Minibinder mutations against Macrococcus heptaprenyl pyrophosphate synthase subunit A

Target sequence: MSFYERFLNDIDQLKKRYPFFEMIQVNQDILAQTKLLDLDDQTKCAILAIDTSMRMQDMVDDSNKDRYVLSTDLLSALFYRYLASPFQQTQYQVLTECVARQNELKQLYSQSNDPVVKEKIDNIFVTPFMA

Starting binder sequence: MEFTEEYADFFFELMAAVLAELYKERDVNPSREELEDIFDEVIEELKKENGADEEYVKEMREVAKFLVDHLMKNRLV

The predicted pose of the binder on its target:
């Protein structure tokens, strides 16, 4: 079973169990890049969870906030769960720093519209693992 | 932060239980204090079920603090 099949199975179980939970499609450029990384499957699943969570946070509005806020929180919990079985301290530290850095970059992007900043935002969770 | 597979599942179930309660109450933007109170209640219930190992409870509280910080920081975008 591929890491992506594992991830989608986990998402389907969450959709069945939690009425509030929904998720946008995984970003296909991130999925393609994640497949190529020299990382174990659970870290790859963690990348998909947190990348999708952070993209959904940018989409929150009055029409979806009751579900999207909670769904992004549940995806963040899933991210931590993937990195804890077994505990991947290095990957955990790198990826949580990426969350903080992405928020900083989003603030810069809102002020500048710099396409270099946007590319860093879009790839933040895969960039640290690329050779 | 140290985890075992058992603690990883516990962290997920703790968060999912809190989120389900927020959804039930239709209050998806609780204050930090309200969220902390919910986590404290869940931890006290689990403490009673699993005995009074103070080191275990201390680890649960550290995880809950981390989860609260994560929720508050990432939800205030």
């Amino acid at each position: 079973m591929s890491f992506y099949e594992r991830f989608l199975n986990d998402i389907d179980q969450l959709k069945k169990r939690y009425p509030f939970f929904e998720m946008i499609q995984v970003n296909q450029d991130i999925l393609a890049q994640t497949k190529l990384l020299d990382l174990d499957d659970q870290t790859k699943c963690a990348i998909l969870a947190i990348d999708t969570s952070m993209r959904m946070q940018d989409m929150v509005d009055d029409s979806n906030k009751d579900r999207y806020v909670l769904s992004t929180d549940l995806l963040s919990a899933l991210f931590y769960r993937y990195l804890a079985s077994p505990f991947q301290q290095t990957q955990y530290q790198v990826l949580t720093e990426c969350v903080a850095r992405q928020n900083e970059l989003k603030q810069l992007y809102s002020q500048s519209n710099d396409p270099v900043v946007k590319e860093k935002i879009d790839n933040i969770f895969v960039t640290p693992f690329m050779a | 932060m140290e985890f075992t597979e058992e603690y990883a599942d516990f962290f997920f179930e703790l968060m999912a239980a809190v989120l389900a309660e927020l959804y039930k109450e239709r209050d998806v933007n609780p204050s930090r204090e309200e969220l902390e109170d919910i986590f404290d209640e869940v931890i006290e219930e689990l403490k009673k079920e699993n005995g009074a190992d103070e080191e275990y409870v201390k680890e649960m509280r550290e995880v809950a603090k981390f989860l609260v910080d994560h929720l508050m920081k990432n939800r205030l975008v």

The site on this subunit was mostly helical. Helix 1 of the binder lay along a nonpolar surface including target L14, Y18, F20, L70, L74, A77 and L78, with salt bridges to target R17 and R81. Binder helix 3 met target V69, D73, S76, Y80 and Y92.

All structures and binding outcomes here were computed, not measured. Each candidate carried one mutation and was compared with the reference, the best design up to that point.

Candidate 1. H70->Y changed a helix 3 histidine that lay against target S76 and Y80 and hydrogen-bonded to both. The candidate was a better predicted binder than the starting design and became the reference. In this model the tyrosine only brushed target D73 and S76, so the contacts did not explain the gain.

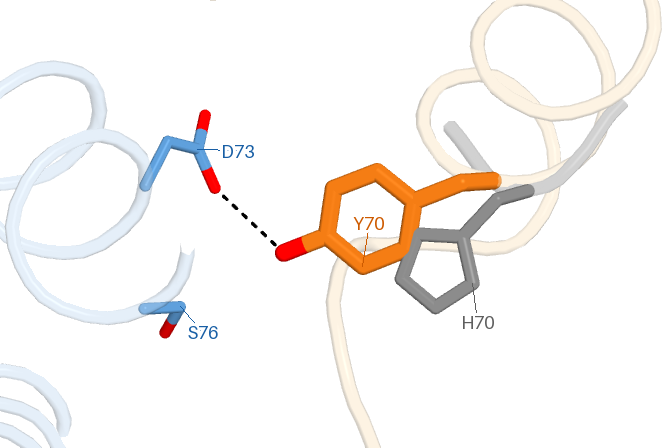
H70->Y near target D73 and S76, with the old binder overlaid on the new pose, the old side chain in gray, the new one in orange and target residues in blue. Here and below, any dashes link polar atoms that lie close in one sampled model; the text goes by what most predictions agree on, which may be fewer bonds.

Candidate 2. L71->N replaced a helix 3 leucine that made slight contact with target D73. The mutation was expected to hurt, and the leucine stayed. Asparagine touched D73 just as lightly, but the pose shifted, separating binder F3 from target F87 and binder L19 from target L70. The leucine may have helped hold the binder's helices in position.

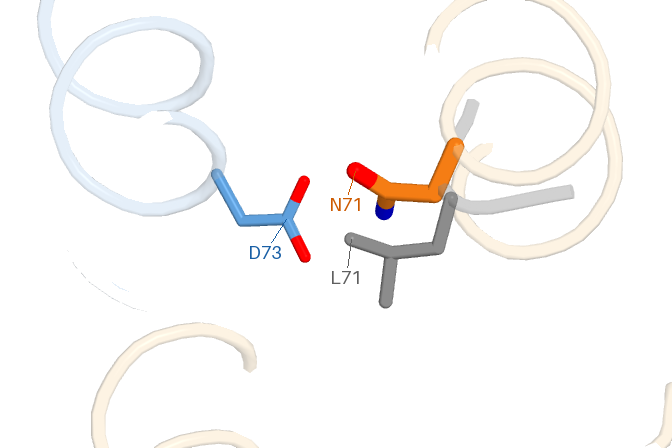
L71->N beside target D73, with the old binder overlaid on the new pose.

Candidate 3. N74->R altered a helix 3 asparagine with no consistent contact with the target. This was predicted to be advantageous and was carried forward. Arginine formed a salt bridge with target D73 and hydrogen bonds to target S53 and T72, including the T72 backbone. Its length and positive charge probably let it engage a polar patch that asparagine could not reach.

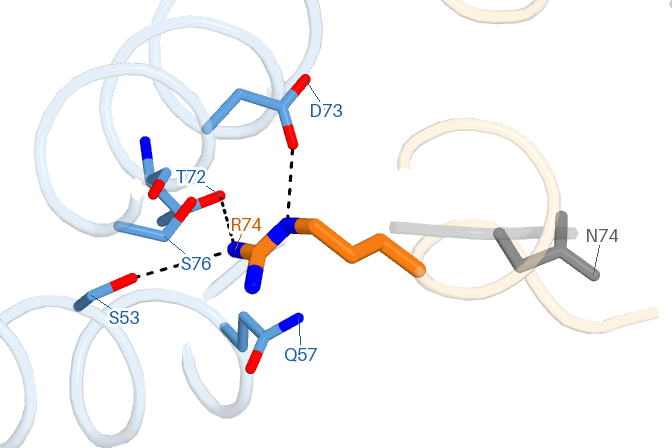
N74->R with target S53, Q57, T72, D73 and S76.

Candidate 4. R75->K exchanged the helix 3 arginine that formed a salt bridge with target D73. The result was a poorer predicted binder, so the reference stood. Lysine found no stable partner, and binder R74 lost its hydrogen bonds to target S53 and T72, resting against target V69 and D73 instead. Charge alone seemed insufficient without arginine's reach and broad guanidinium group.

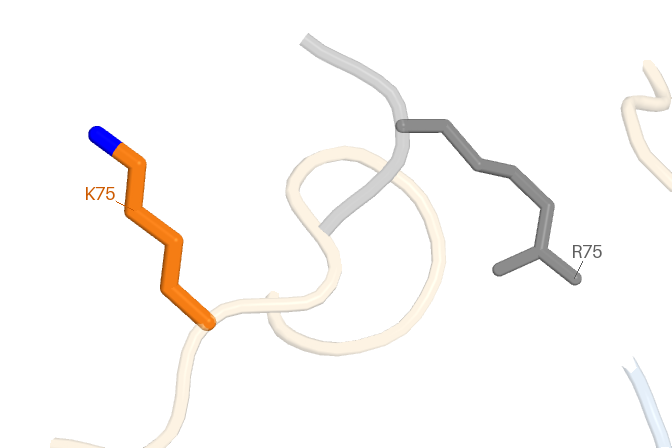
R75->K with the old binder overlaid on the new pose and no target residue near enough to be drawn.

Candidate 5. L19->W was made in helix 1, where the leucine nestled among target F20, L70, D73 and L74. It was predicted to be severely damaging and was discarded. Tryptophan hydrogen-bonded to target D73 but no longer met target L74. Binder L22 also left target L70, and binder R74 lost its bonds to target S53 and the T72 backbone. The large ring probably fitted poorly and displaced the surrounding interface.

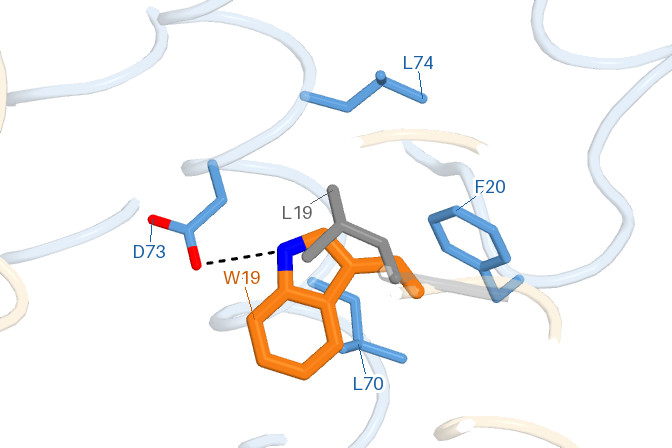
L19->W among target F20, L70, D73 and L74.

Candidate 6. Y23->T replaced a helix 1 tyrosine resting on target P19, F20 and L70. The change was expected to reduce affinity and was not kept. Threonine retained only the F20 contact, and was probably too short to cover the nonpolar surface that the ring had spanned.

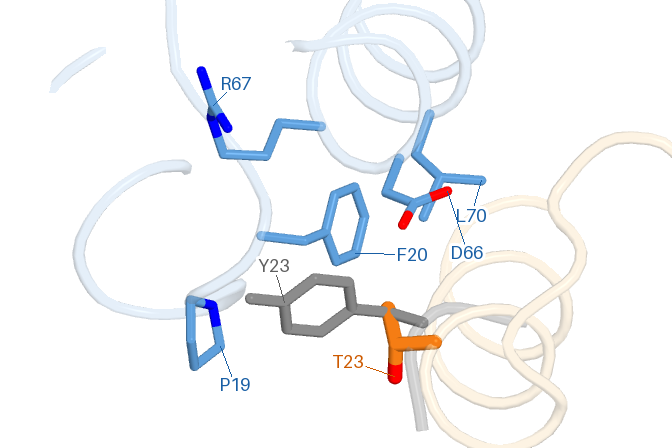
Y23->T with target P19, F20, D66, R67 and L70.

Candidate 7. E5->N changed a helix 1 glutamate that lay against target S85. This candidate was a poorer predicted binder, and E5 remained. Asparagine only grazed target A84, while the distant binder R74 lost its hydrogen bonds to target S53 and T72. Asparagine's low helix propensity may have unsettled helix 1, although the local contacts gave no clear explanation.

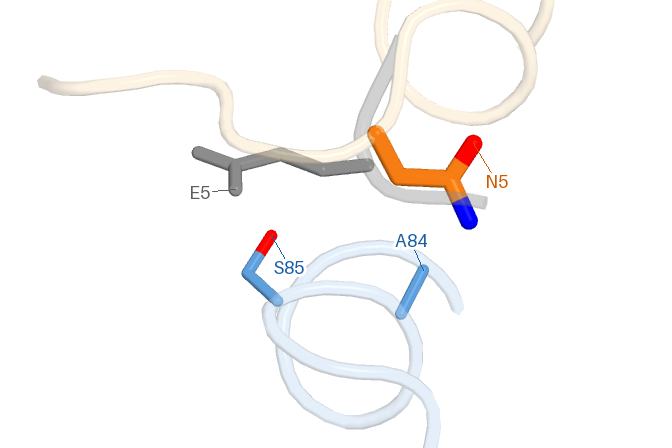
E5->N near target A84 and S85.

Candidate 8. L19->P substituted the helix 1 leucine in contact with target F20, L70, D73 and L74. Proline was expected to reduce affinity sharply, and the reference was unchanged. It made only faint contact with target L70, and the pose moved. Binder F12 lost target L14 and L74, which a new salt bridge from binder E21 to target R17 did not offset. Proline probably both distorted the helix and vacated a space suited to leucine.

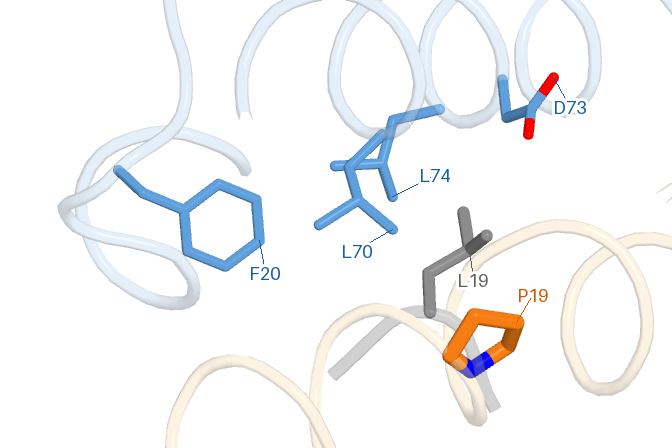
L19->P with target F20, L70, D73 and L74.

Candidate 9. L71->H replaced the helix 3 leucine, which in this reference leaned on target D73. The candidate was a much poorer predicted binder and was dropped. Histidine hydrogen-bonded to D73, but binder R75 lost its salt bridge to that residue, and binder R74 lost its bonds to target S53 and the T72 backbone. A polar group here appeared to disturb the arrangement of the arginines.

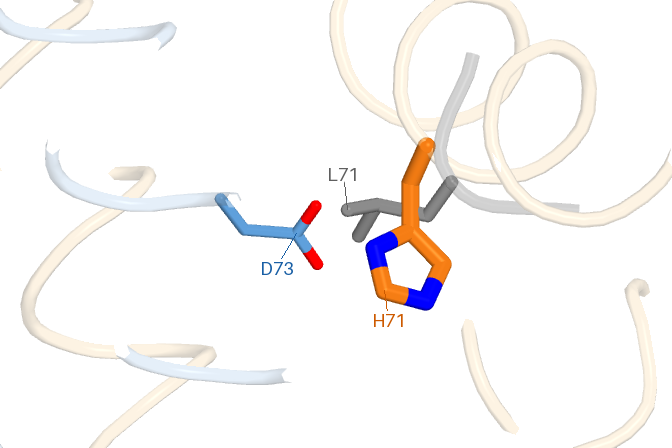
L71->H beside target D73.

Candidate 10. L22->Y changed a helix 1 leucine that touched target L70. The mutation was expected to hurt considerably, so L22 was retained. Tyrosine kept the same contact, and the only loss was a hydrogen bond from binder R74 to target T72. That hardly accounted for so large an effect, though the ring may have been too bulky for the position.

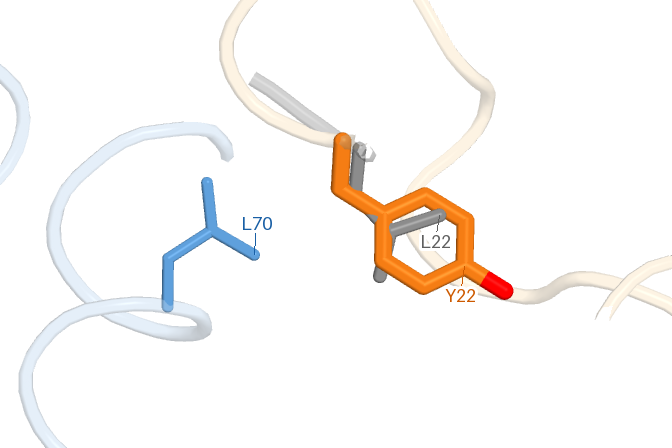
L22->Y beside target L70.

Candidate 11. F11->Q replaced a helix 1 phenylalanine lying against target A77 and Y80. The mutation was expected to enhance affinity, and this candidate became the reference. Glutamine scarcely reached Y80, but contacts appeared elsewhere: binder E5 hydrogen-bonded to target S85, binder M15 met target D73, and binder R26 formed a salt bridge with target D66. Removing the ring may have let the whole helix settle more closely.

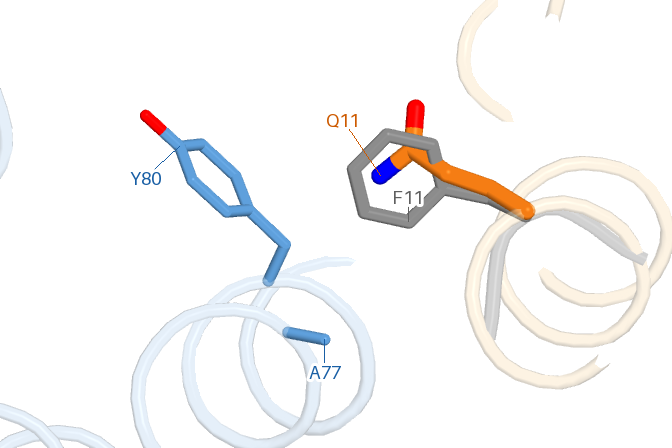
F11->Q with target A77 and Y80.

Candidate 12. V28->I enlarged a binder loop residue that sat against target D66, V69 and L70. It was predicted to be damaging and was not adopted. Isoleucine kept those contacts and added target K65, but binder E5, M15 and L19 lost interactions with target S85, D73 and L70, respectively. The extra methylene may have propped the binder slightly away from the surface.

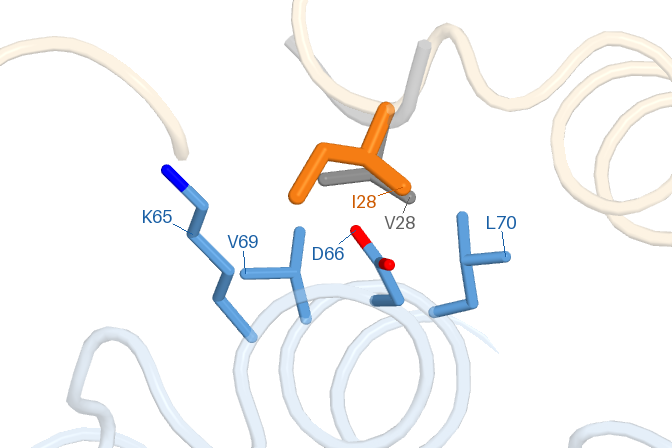
V28->I with target K65, D66, V69 and L70.

Candidate 13. E5->A shortened the helix 1 glutamate, which by then both touched target S85 and hydrogen-bonded to it. Alanine was predicted to be tolerated, with no clear gain or loss, and the reference kept E5. The new residue only skimmed target A84 and S85, so the hydrogen bond seemed dispensable. Alanine favors helices, which might explain why it fared differently from asparagine.

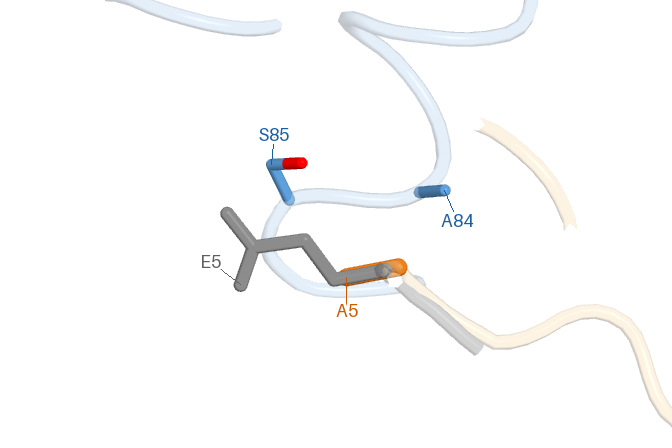
E5->A near target A84 and S85.

Candidate 14. Q11->Y replaced the helix 1 glutamine that lightly touched target Y80. This gave a poorer predicted binder, and Q11 stayed. Tyrosine lay against target A77 and Y80, as phenylalanine had, while binder M15 lost target D73 and binder R26 lost target D66. Both aromatic residues thus appeared to make local contact at the expense of the fit further along the binder.

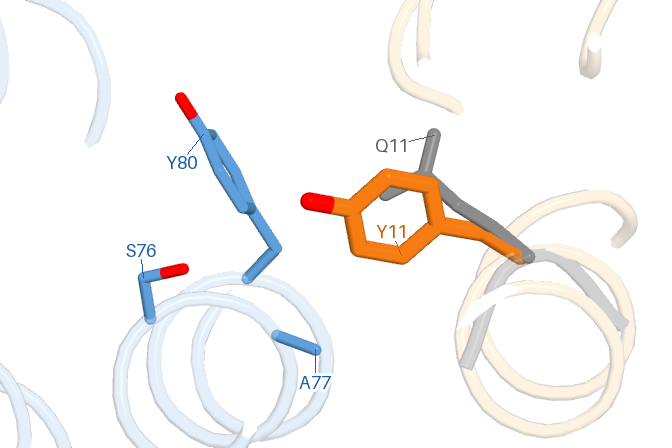
Q11->Y with target S76, A77 and Y80.

Candidate 15. R74->Q changed the helix 3 arginine that bonded to target S53, T72 and D73. The substitution was expected to reduce affinity, so the arginine was kept. Glutamine made only glancing contact with target Q57 and D73, and binder E5, M15 and R26 also lost interactions. Like the original asparagine, this neutral amide probably lacked the reach and charge that the patch favored.

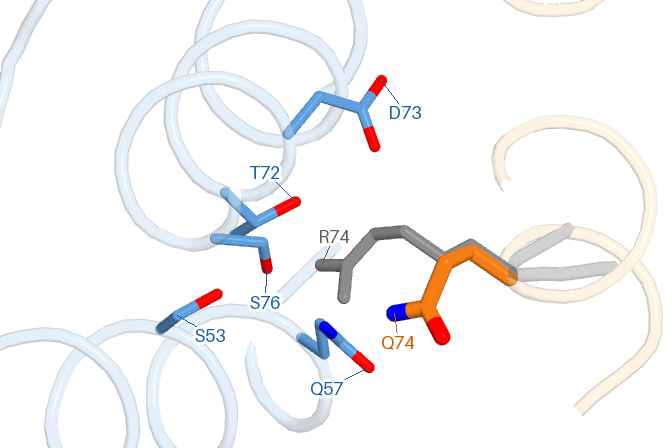
R74->Q with target S53, Q57, T72, D73 and S76.

Candidate 16. L71->Q substituted the helix 3 leucine lying against target D73. It was predicted to be highly damaging, and the reference stood. Glutamine hardly met D73, binder E5 came away from target S85, and binder M15 left target D73. Every polar replacement tried here had fared worse, suggesting that leucine's nonpolar packing, perhaps within the binder itself, mattered more than bonding to the aspartate.

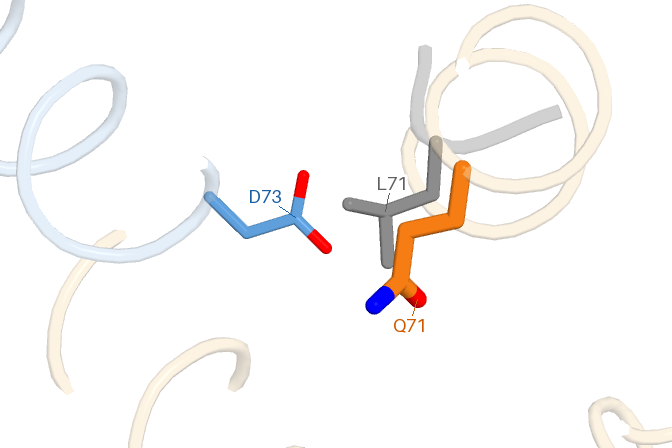
L71->Q beside target D73.

Candidate 17. F3->Y added a hydroxyl to a binder loop phenylalanine in contact with target Y80, A84, F87 and Y92. Predicted binding was essentially unchanged, and F3 was retained. Tyrosine stayed against A84, F87 and Y92 and hydrogen-bonded to the Y80 backbone, while binder E5 lost target S85 and binder M15 lost target D73. The gain and losses may have cancelled, with either ring suiting this aromatic patch.

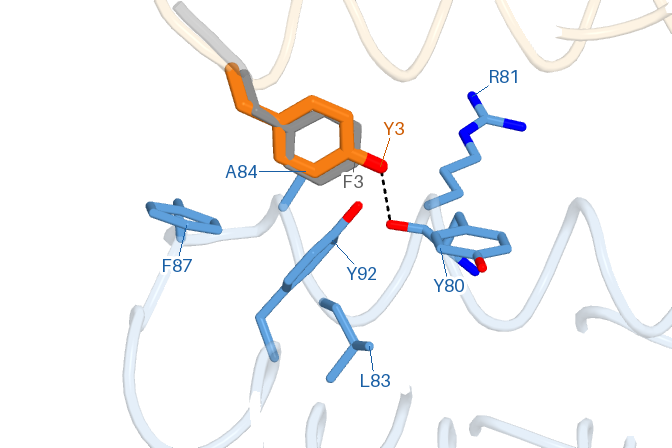
F3->Y with target Y80, R81, L83, A84, F87 and Y92.

The best design overall was candidate 11, which combined H70->Y, N74->R and F11->Q. It was a much better predicted binder than the starting design, and its interface was modelled with confidence. In that model, binder Y70 hydrogen-bonded to target S76 and rested against target Y80.

Final binder sequence: MEFTEEYADFQFELMAAVLAELYKERDVNPSREELEDIFDEVIEELKKENGADEEYVKEMREVAKFLVDYLMKRRLV

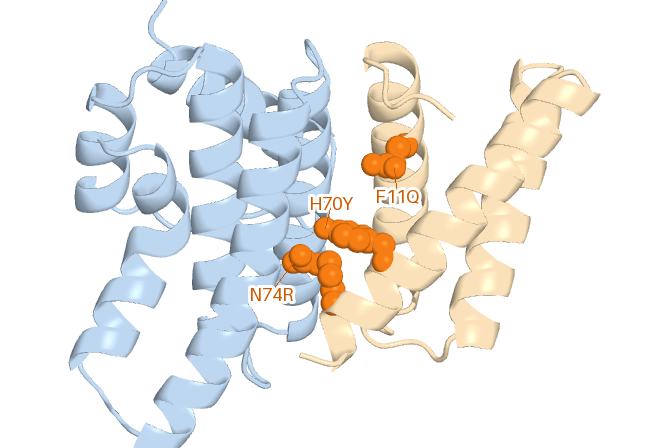
The whole final complex, with the target in pale blue, the binder in pale orange and the side chains that differ from the start as orange spheres.

The predictions favored a closely fitted nonpolar face on binder helix 1. They preferred leucine at binder positions 19 and 22 and tyrosine at 23, together covering the surface around target F20 and L70, with the small V28 alongside. Binder position 3 accepted either phenylalanine or tyrosine against target F87 and Y92. Binder F12 sat among target L14, L74, A77, L78 and R81, and binder D9 and E13 paired with target R81 and R17, but these three binder positions were never varied.

On binder helix 3, the predictions favored arginine at both 74 and 75 to engage target D73, with R74 also reaching target S53 and T72. Leucine was preferred at binder position 71, and tyrosine over histidine at 70.

The predictions disfavored aromatic rings at binder position 11, where glutamine did better, and added bulk at 19, 22 or 28. Other things to avoid were proline at 19, a short side chain at 23, polar residues at 71, shorter substitutes for the helix 3 arginines, and asparagine at 5, where alanine was tolerated. A new local contact was not enough to improve predicted binding when interactions were lost elsewhere along the interface.